# Editing a minibinder against a Bacteroides DUF6731 protein

Target, a DUF6731 family protein from Bacteroides (possibly a single domain of it): MVNKKVTCYSVNIPESMDFVQLLLDNEESSLKPFVLDQYRTIELKYTQIQKNGSIVGLFVTTSRKNIPPAHKPGNGDDYTALPLDDGQGLAYPNVFLYDPQFKVLYLETNRMGVSPSKICAYFEARAIRDSIPTFWIEISPLLKKRRMKELKTW

Starting binder, 70 residues: MTKKEQIREDAEFYLALIESEDFREIFGPDDPFVQKLDAFKKTQEKDPENINKNFKDIFADDFPPDFFDN

Backbone model:
Amino acid sequence: MVNKKVTCYSVNIPESMDFVQLLLDNEESSLKPFVLDQYRTIELKYTQIQKNGSIVGLFVTTSRKNIPPAHKPGNGDDYTALPLDDGQGLAYPNVFLYDPQFKVLYLETNRMGVSPSKICAYFEARAIRDSIPTFWIEISPLLKKRRMKELKTW
Amino acid sequence: MTKKEQIREDAEFYLALIESEDFREIFGPDDPFVQKLDAFKKTQEKDPENINKNFKDIFADDFPPDFFDN
């Protein structure tokens, strides 16, 4: 049984810019990890365009805060620290799908992963590194009564 | 992350995606992608132990030839 949930968002960036181009950019500077805070780093690990033009991709949040111990059920109080090297943390993946026709992002919901605001922060940080001061991004929830069916058939 | 793990994460996401009401409304029941997702769900229900194989069986033509290679 799949316990994952997917939430849908509208993506807005400047009209002169193309979010597909941003997602498919594989330049080394564009793939550089974003340090969210002293405990967490966000990476866009890959993107892949599909035949239908939509883009599937993976964000990974690596966290070094509150790392739980290992435990075998039934072994009483036998808990051991996870064997992590310096700089390692627990990785929390979020898969997404971007539909460029309607500019809709379908994001796997993961409390330990990225949220829409963290995705915005990721691309804003990338724009700063790339010296693109006119860049902005908004990722907003879809309204329940949106007429997406009418737009798609148009 | 290994390629095998990446494919599994994608496959699990696609199983969650088809359950989204917003996704189904936006794409519609006649969209070839929705039809493939429904077929993937049925294949997965019949063979729950082999999610990567089931995903590849349905979606191989939608990705580059080497997407599923080790």

The site lies mostly on the target's strands, which present Val6, Gln48, Gln50, Val56, Leu58, Val95, Leu97 and Tyr106. Target loops add Lys4, Tyr46, Lys51 and Phe102. The binder lays its first helix across this surface, with further contacts from its other helices and its tail.

All structures and outcomes here come from comparing computed models, and none is measured. Each round edits the working design, the best so far, and is judged against it.

## The first helix and its aromatic neighbours

Round 1 makes Gln6Leu, where the binder's glutamine rests against target Tyr46. The variant ranks about the same and is not kept. Leucine touches the same tyrosine, while binder Glu9 loses contact with target Pro93. Either side chain apparently offers enough carbon surface for the ring.

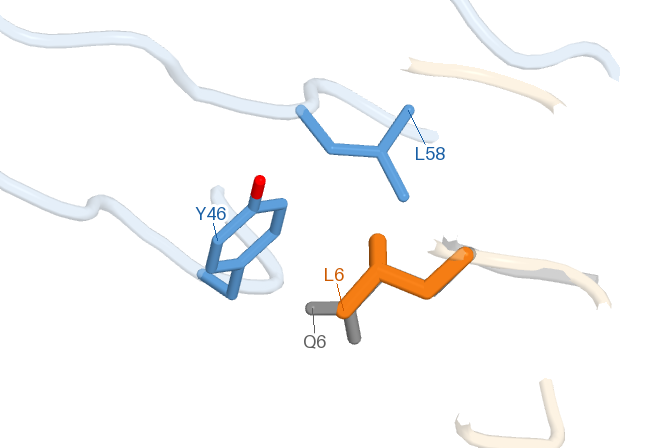
Gln6Leu near target Tyr46 and Leu58, with the old side chain gray, the new one orange and target residues blue. Here and below, any dashes link polar atoms that lie close in one sampled model; the discussion ignores those that don't recur across predictions.

Round 2 tries Glu9Arg. The binder's glutamate forms a salt bridge with target Lys4 and touches Pro93, but also lies near the target's negatively charged Glu108. The predicted effect is positive, and this becomes the working design. Arginine keeps the Pro93 contact, and binder Asp10 settles against target Tyr46. Relief of repulsion from Glu108 may help, but the Lys4 bridge is lost, so charge is an incomplete explanation.

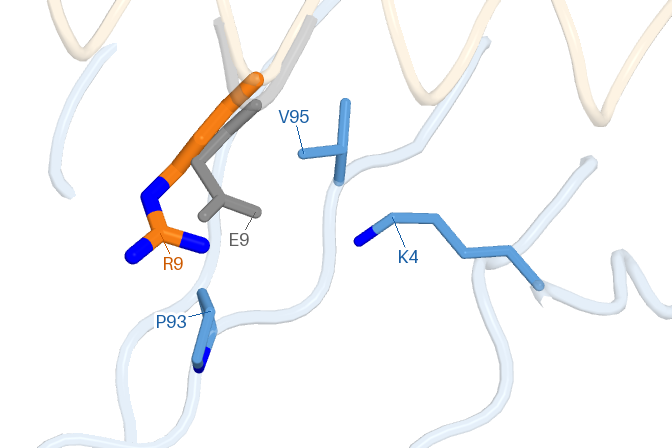
Glu9Arg with target Lys4, Pro93 and Val95.

Round 3 combines Phe13Leu+Glu25Lys. Binder Phe13 nestles among target Val6, Val95, Phe96, Leu97, Tyr106 and Glu108, whereas Glu25 has no lasting contact. The pair ranks far worse and is dropped. The model cannot place this binder reliably, so there are no new contacts to read. Leucine may underfill the ring's pocket, though the charge reversal could also contribute.

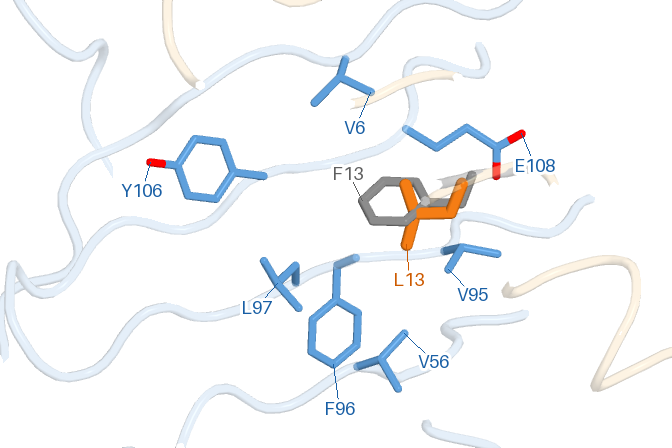
Phe13Leu laid onto the earlier design's pose, among target Val6, Val95, Leu97 and Tyr106.

In round 4, Phe33Met replaces a ring in the binder's third helix that leans on target Leu97. By the model, the variant is much less likely to bind, and it is discarded. Methionine finds no stable partner, and binder Phe27 shifts from target Asp99 and Tyr106 to Phe102. The rigid ring probably both covers Leu97 and supports its neighbours.

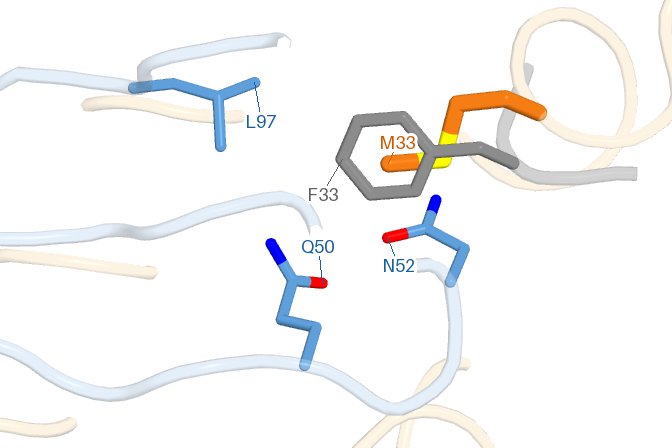
Phe33Met with target Gln50, Asn52 and Leu97.

Round 5 makes Gln6Leu+Asp10Leu. Both original binder residues touch target Tyr46, the aspartate also through a hydrogen bond. The variant ranks better and becomes the working design, retaining Arg9. Leu6 now reaches target Leu58 as well as Tyr46, Leu10 meets target Val56, and the backbone of binder Met1 hydrogen-bonds to Tyr46. Covering a greasy patch with nonpolar side chains plausibly helps. Gln6Leu alone changed little earlier, but Asp10Leu has no separate test, so the credit stays with the pair.

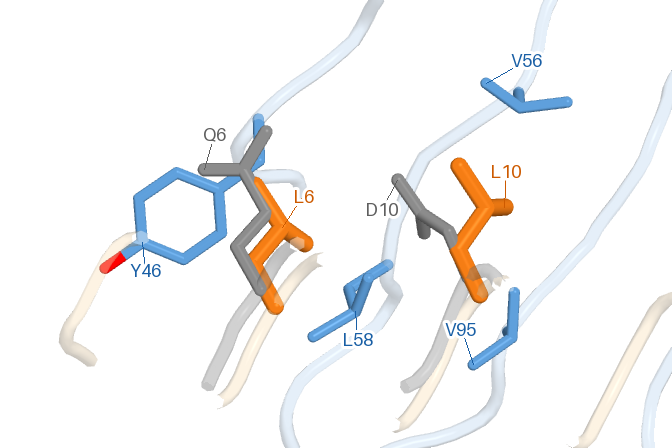
Gln6Leu+Asp10Leu against target Tyr46, Val56 and Leu58.

## The central face and its borders

Round 6 tests Tyr14Val+Ile26Arg. Binder Tyr14 hydrogen-bonds to target Gln50 and touches Val56, while Ile26 lies against target Phe102. The predicted effect is strongly negative, and neither edit is kept. Arg26 reaches target Phe102 and Val104, but Val14 loses hold of the target, and binder residues 62 and 63 lose contacts with target Lys51 and Gln50. Valine may be too short to organize this region, although arginine's share is unknown.

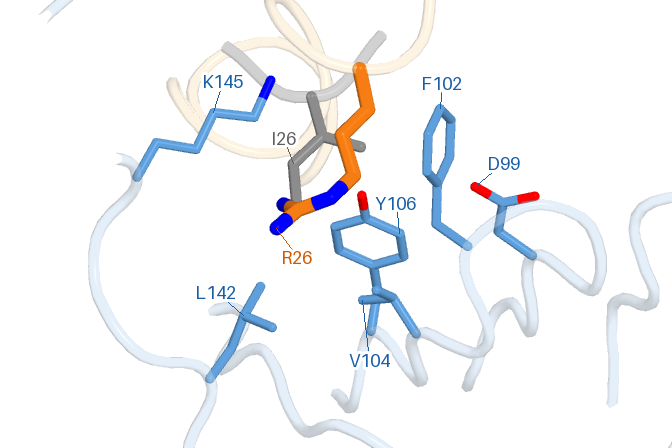
Ile26Arg near target Asp99, Phe102, Val104 and Tyr106.

Round 7 brings Asp61Asn to the binder's fourth helix, where the aspartate makes a salt bridge with target Lys51. The ranking hardly moves, so the aspartate stays. Asparagine only grazes the lysine. The bridge seems to be worth little, as is common when water competes for both charges.

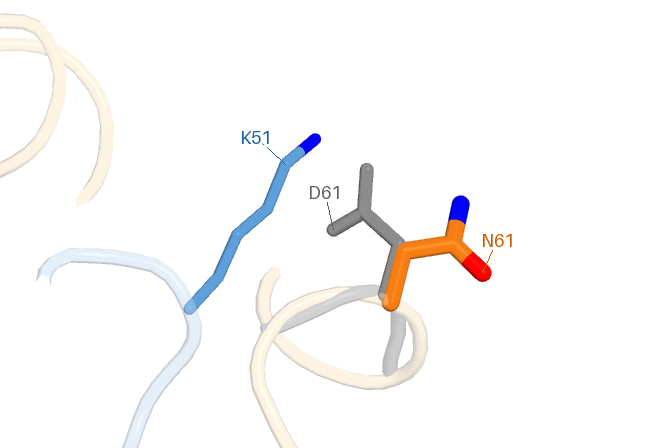
Asp61Asn beside target Lys51.

Round 8 pairs Phe13Met+Phe67Met, changing the binder ring in the pocket around target Val95 and a tail ring resting on target Gln48. It ranks much worse and is set aside. Met67 still touches Gln48. Met13 keeps target Val6, Val95, Phe96 and Leu97 but misses Tyr106 and Glu108. Together with round 3, this suggests the pocket prefers a broad aromatic side chain, though neither round isolates position 13.

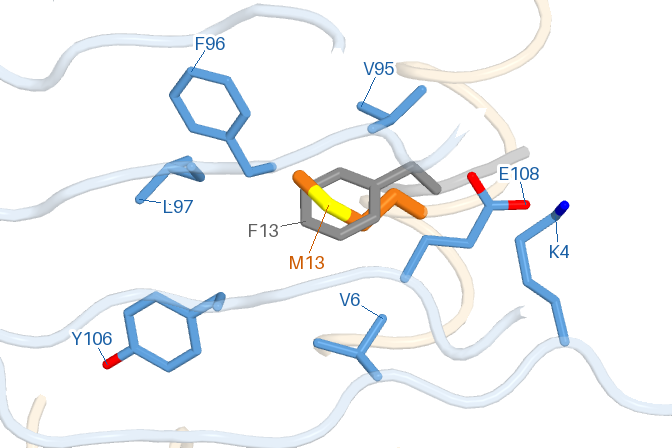
Phe13Met among target Val6, Val95, Leu97, Tyr106 and Glu108.

Round 9 makes Tyr14Ser+Ser20Trp. The binder's tyrosine engages target Gln50 and Val56, and its Ser20 just brushes target Cys8. The model finds this variant far less likely to bind, and it is dropped. Trp20 spreads over target Lys4, Thr7, Cys8 and Tyr106, but Ser14 has no persistent contact and binder Glu12 loses its bridge to Lys4. Shortening Tyr14 is again a suspect, and tryptophan may also crowd the edge. New contacts need not mean a better design.

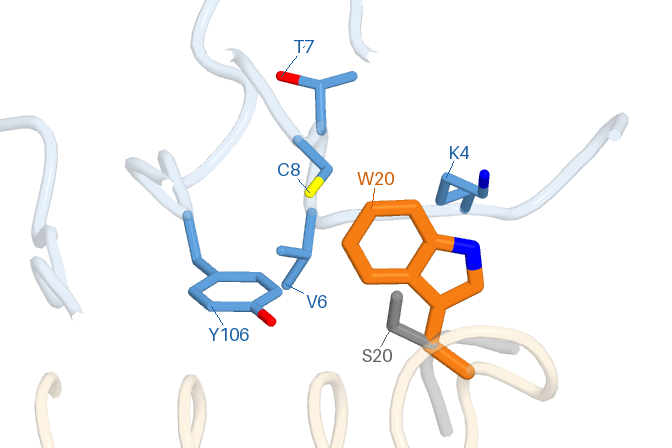
Ser20Trp with target Lys4, Thr7, Cys8 and Tyr106.

Round 10 tries Asp22Asn+Phe33Tyr. Binder Asp22 touches target Cys8 and Leu142, and Phe33 covers target Leu97. The pair ranks worse and is not adopted. Asn22 keeps both partners, while Tyr33 holds Leu97, reaches target Asn52 and hydrogen-bonds to Gln50. As in round 4, binder Phe27 loses target Tyr106, so changing position 33 may disturb the neighbouring ring. The effect of removing Asp22's charge cannot be separated out.

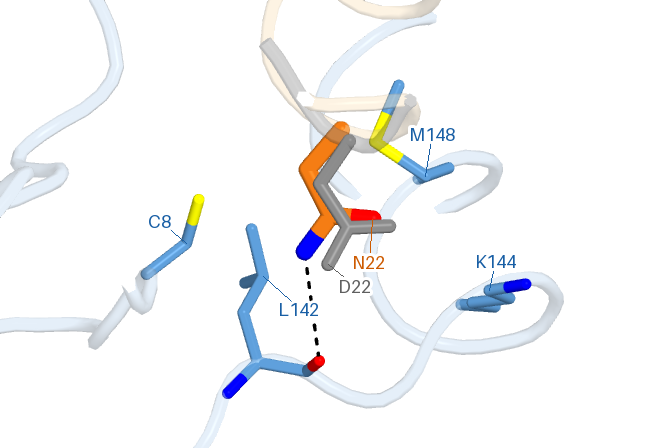
Asp22Asn near target Cys8, Leu142, Lys144 and Met148.

Round 11 introduces Leu17Ile+Phe63Leu. Binder Leu17 contacts target Tyr106, and Phe63 lies across target Gln48, Gln50 and Val56. The predicted effect is roughly neutral, leaving the working design unchanged. Ile17 adds target Val6 and Leu97, whereas Leu63 retains only Gln50. Both positions may be tolerant, or a gain may cancel a loss.

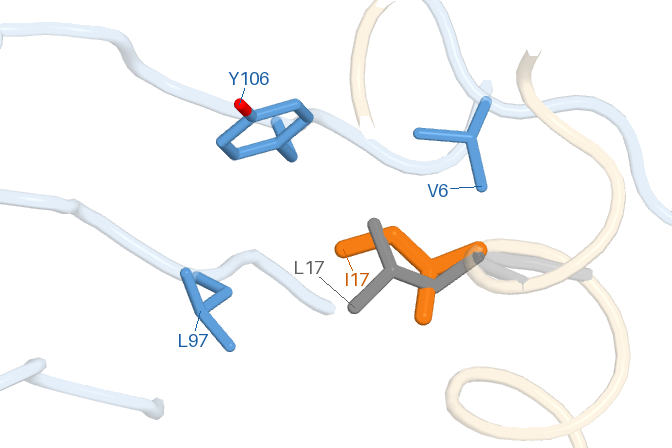
Leu17Ile with target Val6, Leu97 and Tyr106.

## The rim and the tail

Round 12 makes Ala16Gly+Phe27Gln. Binder Ala16 sits against target Lys4, and Phe27 against target Asp99 and Tyr106. By the model, binding is about as likely as before, and the edits are not kept. Glycine only skims target Lys4 and Val6. Glutamine hydrogen-bonds to both of the ring's former partners and touches target Phe102, so polar bonds can apparently stand in for ring contacts here.

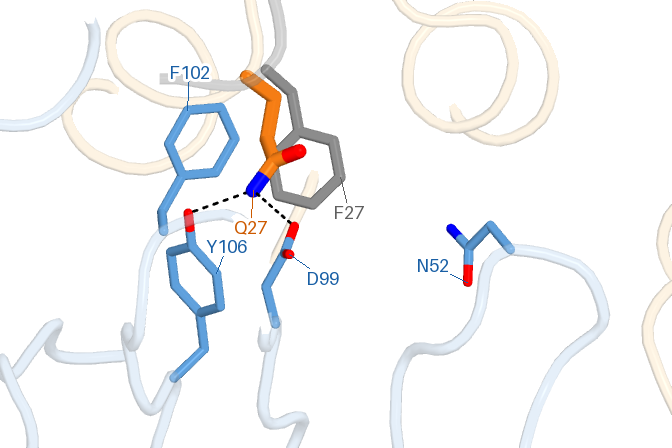
Phe27Gln near target Asp99, Phe102 and Tyr106.

Round 13 tests Leu6Glu+Asp62Leu. Binder Leu6 touches target Tyr46 and Leu58, while Asp62 shares a backbone hydrogen bond with target Lys51. The variant ranks level with the working design, which stays. Glu6 keeps Tyr46 but loses Leu58, and Leu62 adds target Gln50. The backbone bond survives, as it can without any particular side chain.

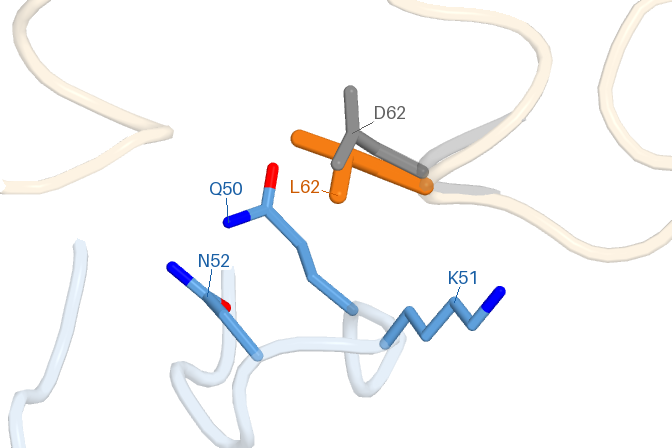
Asp62Leu beside target Gln50, Lys51 and Asn52.

In round 14 the edits are Glu12Arg+Phe67Asn. Binder Glu12 forms a salt bridge with target Lys4, and Phe67 rests on target Gln48. There is no clear predicted effect, and neither is carried forward. Arg12 makes no regular contact, while Asn67 hydrogen-bonds to Gln48. Another salt bridge thus looks dispensable, and the tail seems to accept a polar partner for the glutamine.

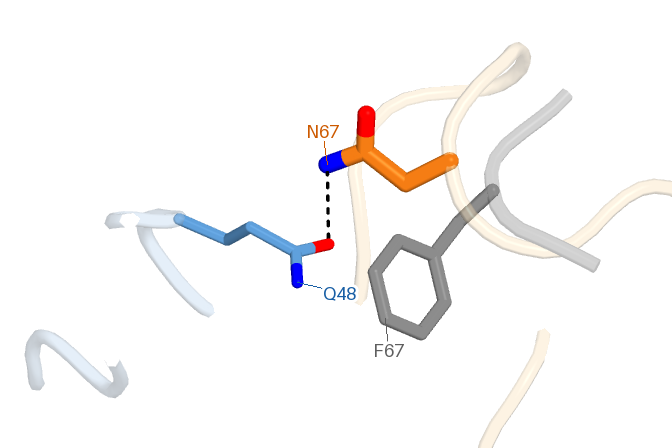
Phe67Asn beside target Gln48.

## Along the first helix

Round 15 combines Leu6Ala+Leu17Lys. The first binder leucine touches target Tyr46 and Leu58, and the second touches target Tyr106. The predicted effect is heavily negative, and the pair is discarded. No dependable bound arrangement emerges. Lysine may put a charge into a nonpolar region, and alanine removes surface at the helix's other end; either could be responsible.

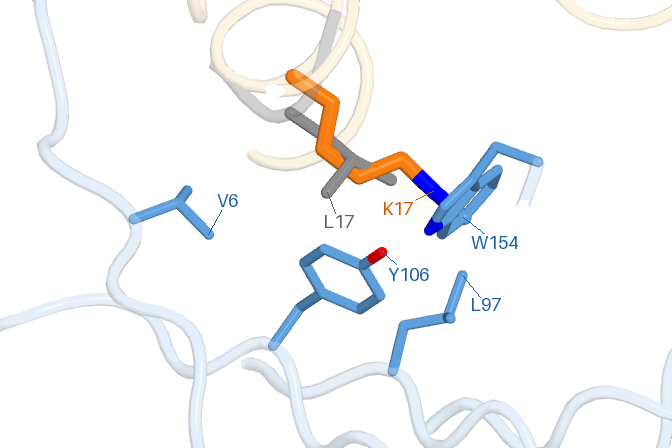
Leu17Lys near target Val6, Leu97 and Tyr106.

Round 16 tries Leu17Met+Phe63Leu, again changing the binder's leucine at target Tyr106 and its ring over target Gln48, Gln50 and Val56. It ranks about the same and is not retained. Like isoleucine, Met17 reaches target Val6, Leu97 and Tyr106, while Leu63 holds only Gln50. Position 17 appears to accept several nonpolar shapes.

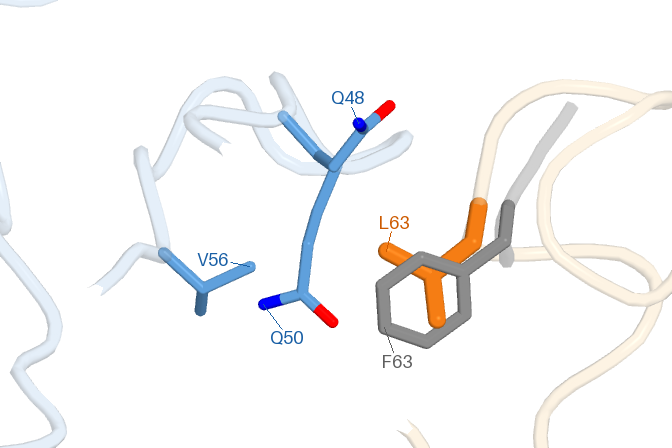
Phe63Leu with target Gln48, Gln50 and Val56.

Round 17 makes Arg9Glu+Leu10Ile. Binder Arg9 touches target Pro93 and sits near the similarly charged Lys4, while Leu10 contacts target Val56. The model rates binding about equally likely, so the working design stands. Glu9 regains its Lys4 bridge and its proximity to target Glu108, and Ile10 touches target Tyr46 as well as Val56. Undoing round 2 has no evident cost here. Isoleucine may compensate, or the preferred charge may depend on the surrounding residues.

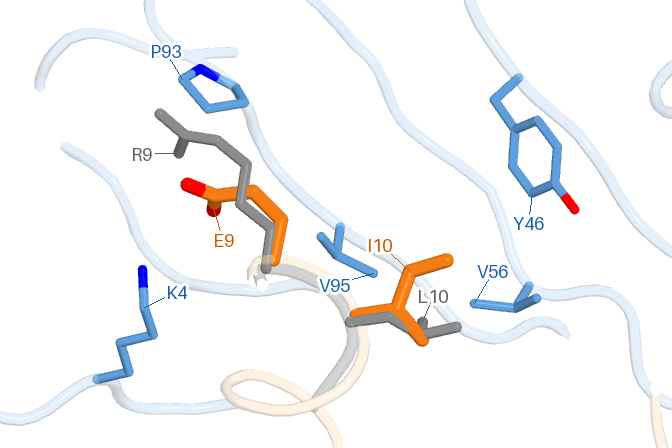
Arg9Glu+Leu10Ile with target Lys4, Tyr46, Val56 and Pro93.

Round 18 pairs Leu6Ala+Phe23Tyr. Binder Leu6 covers target Tyr46 and Leu58, and Phe23 meets target Tyr106. The variant ranks far worse and is dropped. Ala6 keeps only Tyr46, and Tyr23 still touches Tyr106, but binder Met1 loses its packing against Tyr46 and Phe27 leaves Tyr106. Losing Leu58 is an insufficient explanation, since Glu6 lost it too. Alanine may be too small, or the new hydroxyl may fit poorly.

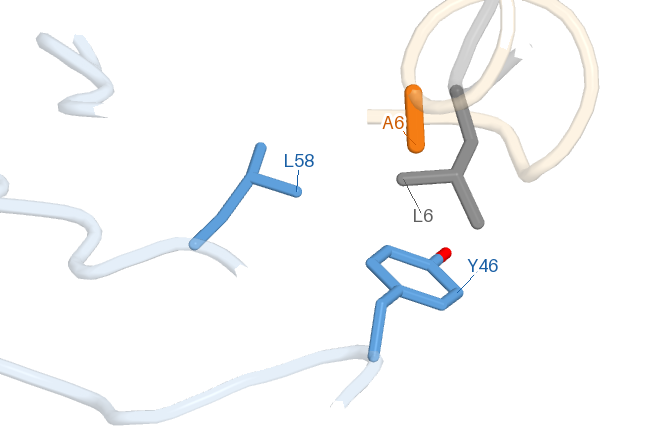
Leu6Ala beside target Tyr46 and Leu58.

## The whole interface

The best design overall comes from round 5 and carries Gln6Leu+Glu9Arg+Asp10Leu. It ranks far better than the start, with a confidently predicted interface.

Final binder: MTKKELIRRLAEFYLALIESEDFREIFGPDDPFVQKLDAFKKTQEKDPENINKNFKDIFADDFPPDFFDN

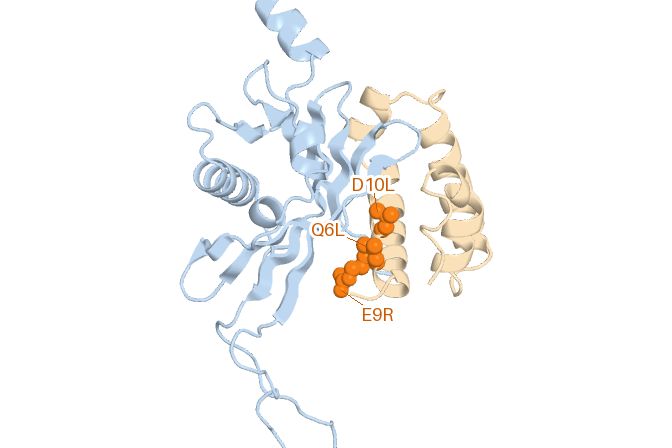
The final complex, with the target pale blue, the binder pale orange and the side chains that differ from the start as orange spheres.

The predictions favor a nonpolar, aromatic center on the binder: Phe13 in the pocket around target Val95, Tyr14 reaching target Gln50 and Val56, and Phe33 over target Leu97. Leucine, isoleucine or methionine suits binder position 17 near target Tyr106. Leucine or isoleucine suits position 10 over target Val56, and a side chain longer than alanine suits position 6 beside target Tyr46. Arginine at position 9 is favored in one setting only.

The rim appears more permissive. Binder positions 27 and 67 accept hydrogen-bonding amides, and the salt bridges from positions 12 and 61 seem optional. The predictions argue against replacing the rings at 13, 14 and 33, and against alanine at 6, lysine at 17 or tyrosine at 23. Of these warnings, only the one against methionine at 33 rests on an edit made alone.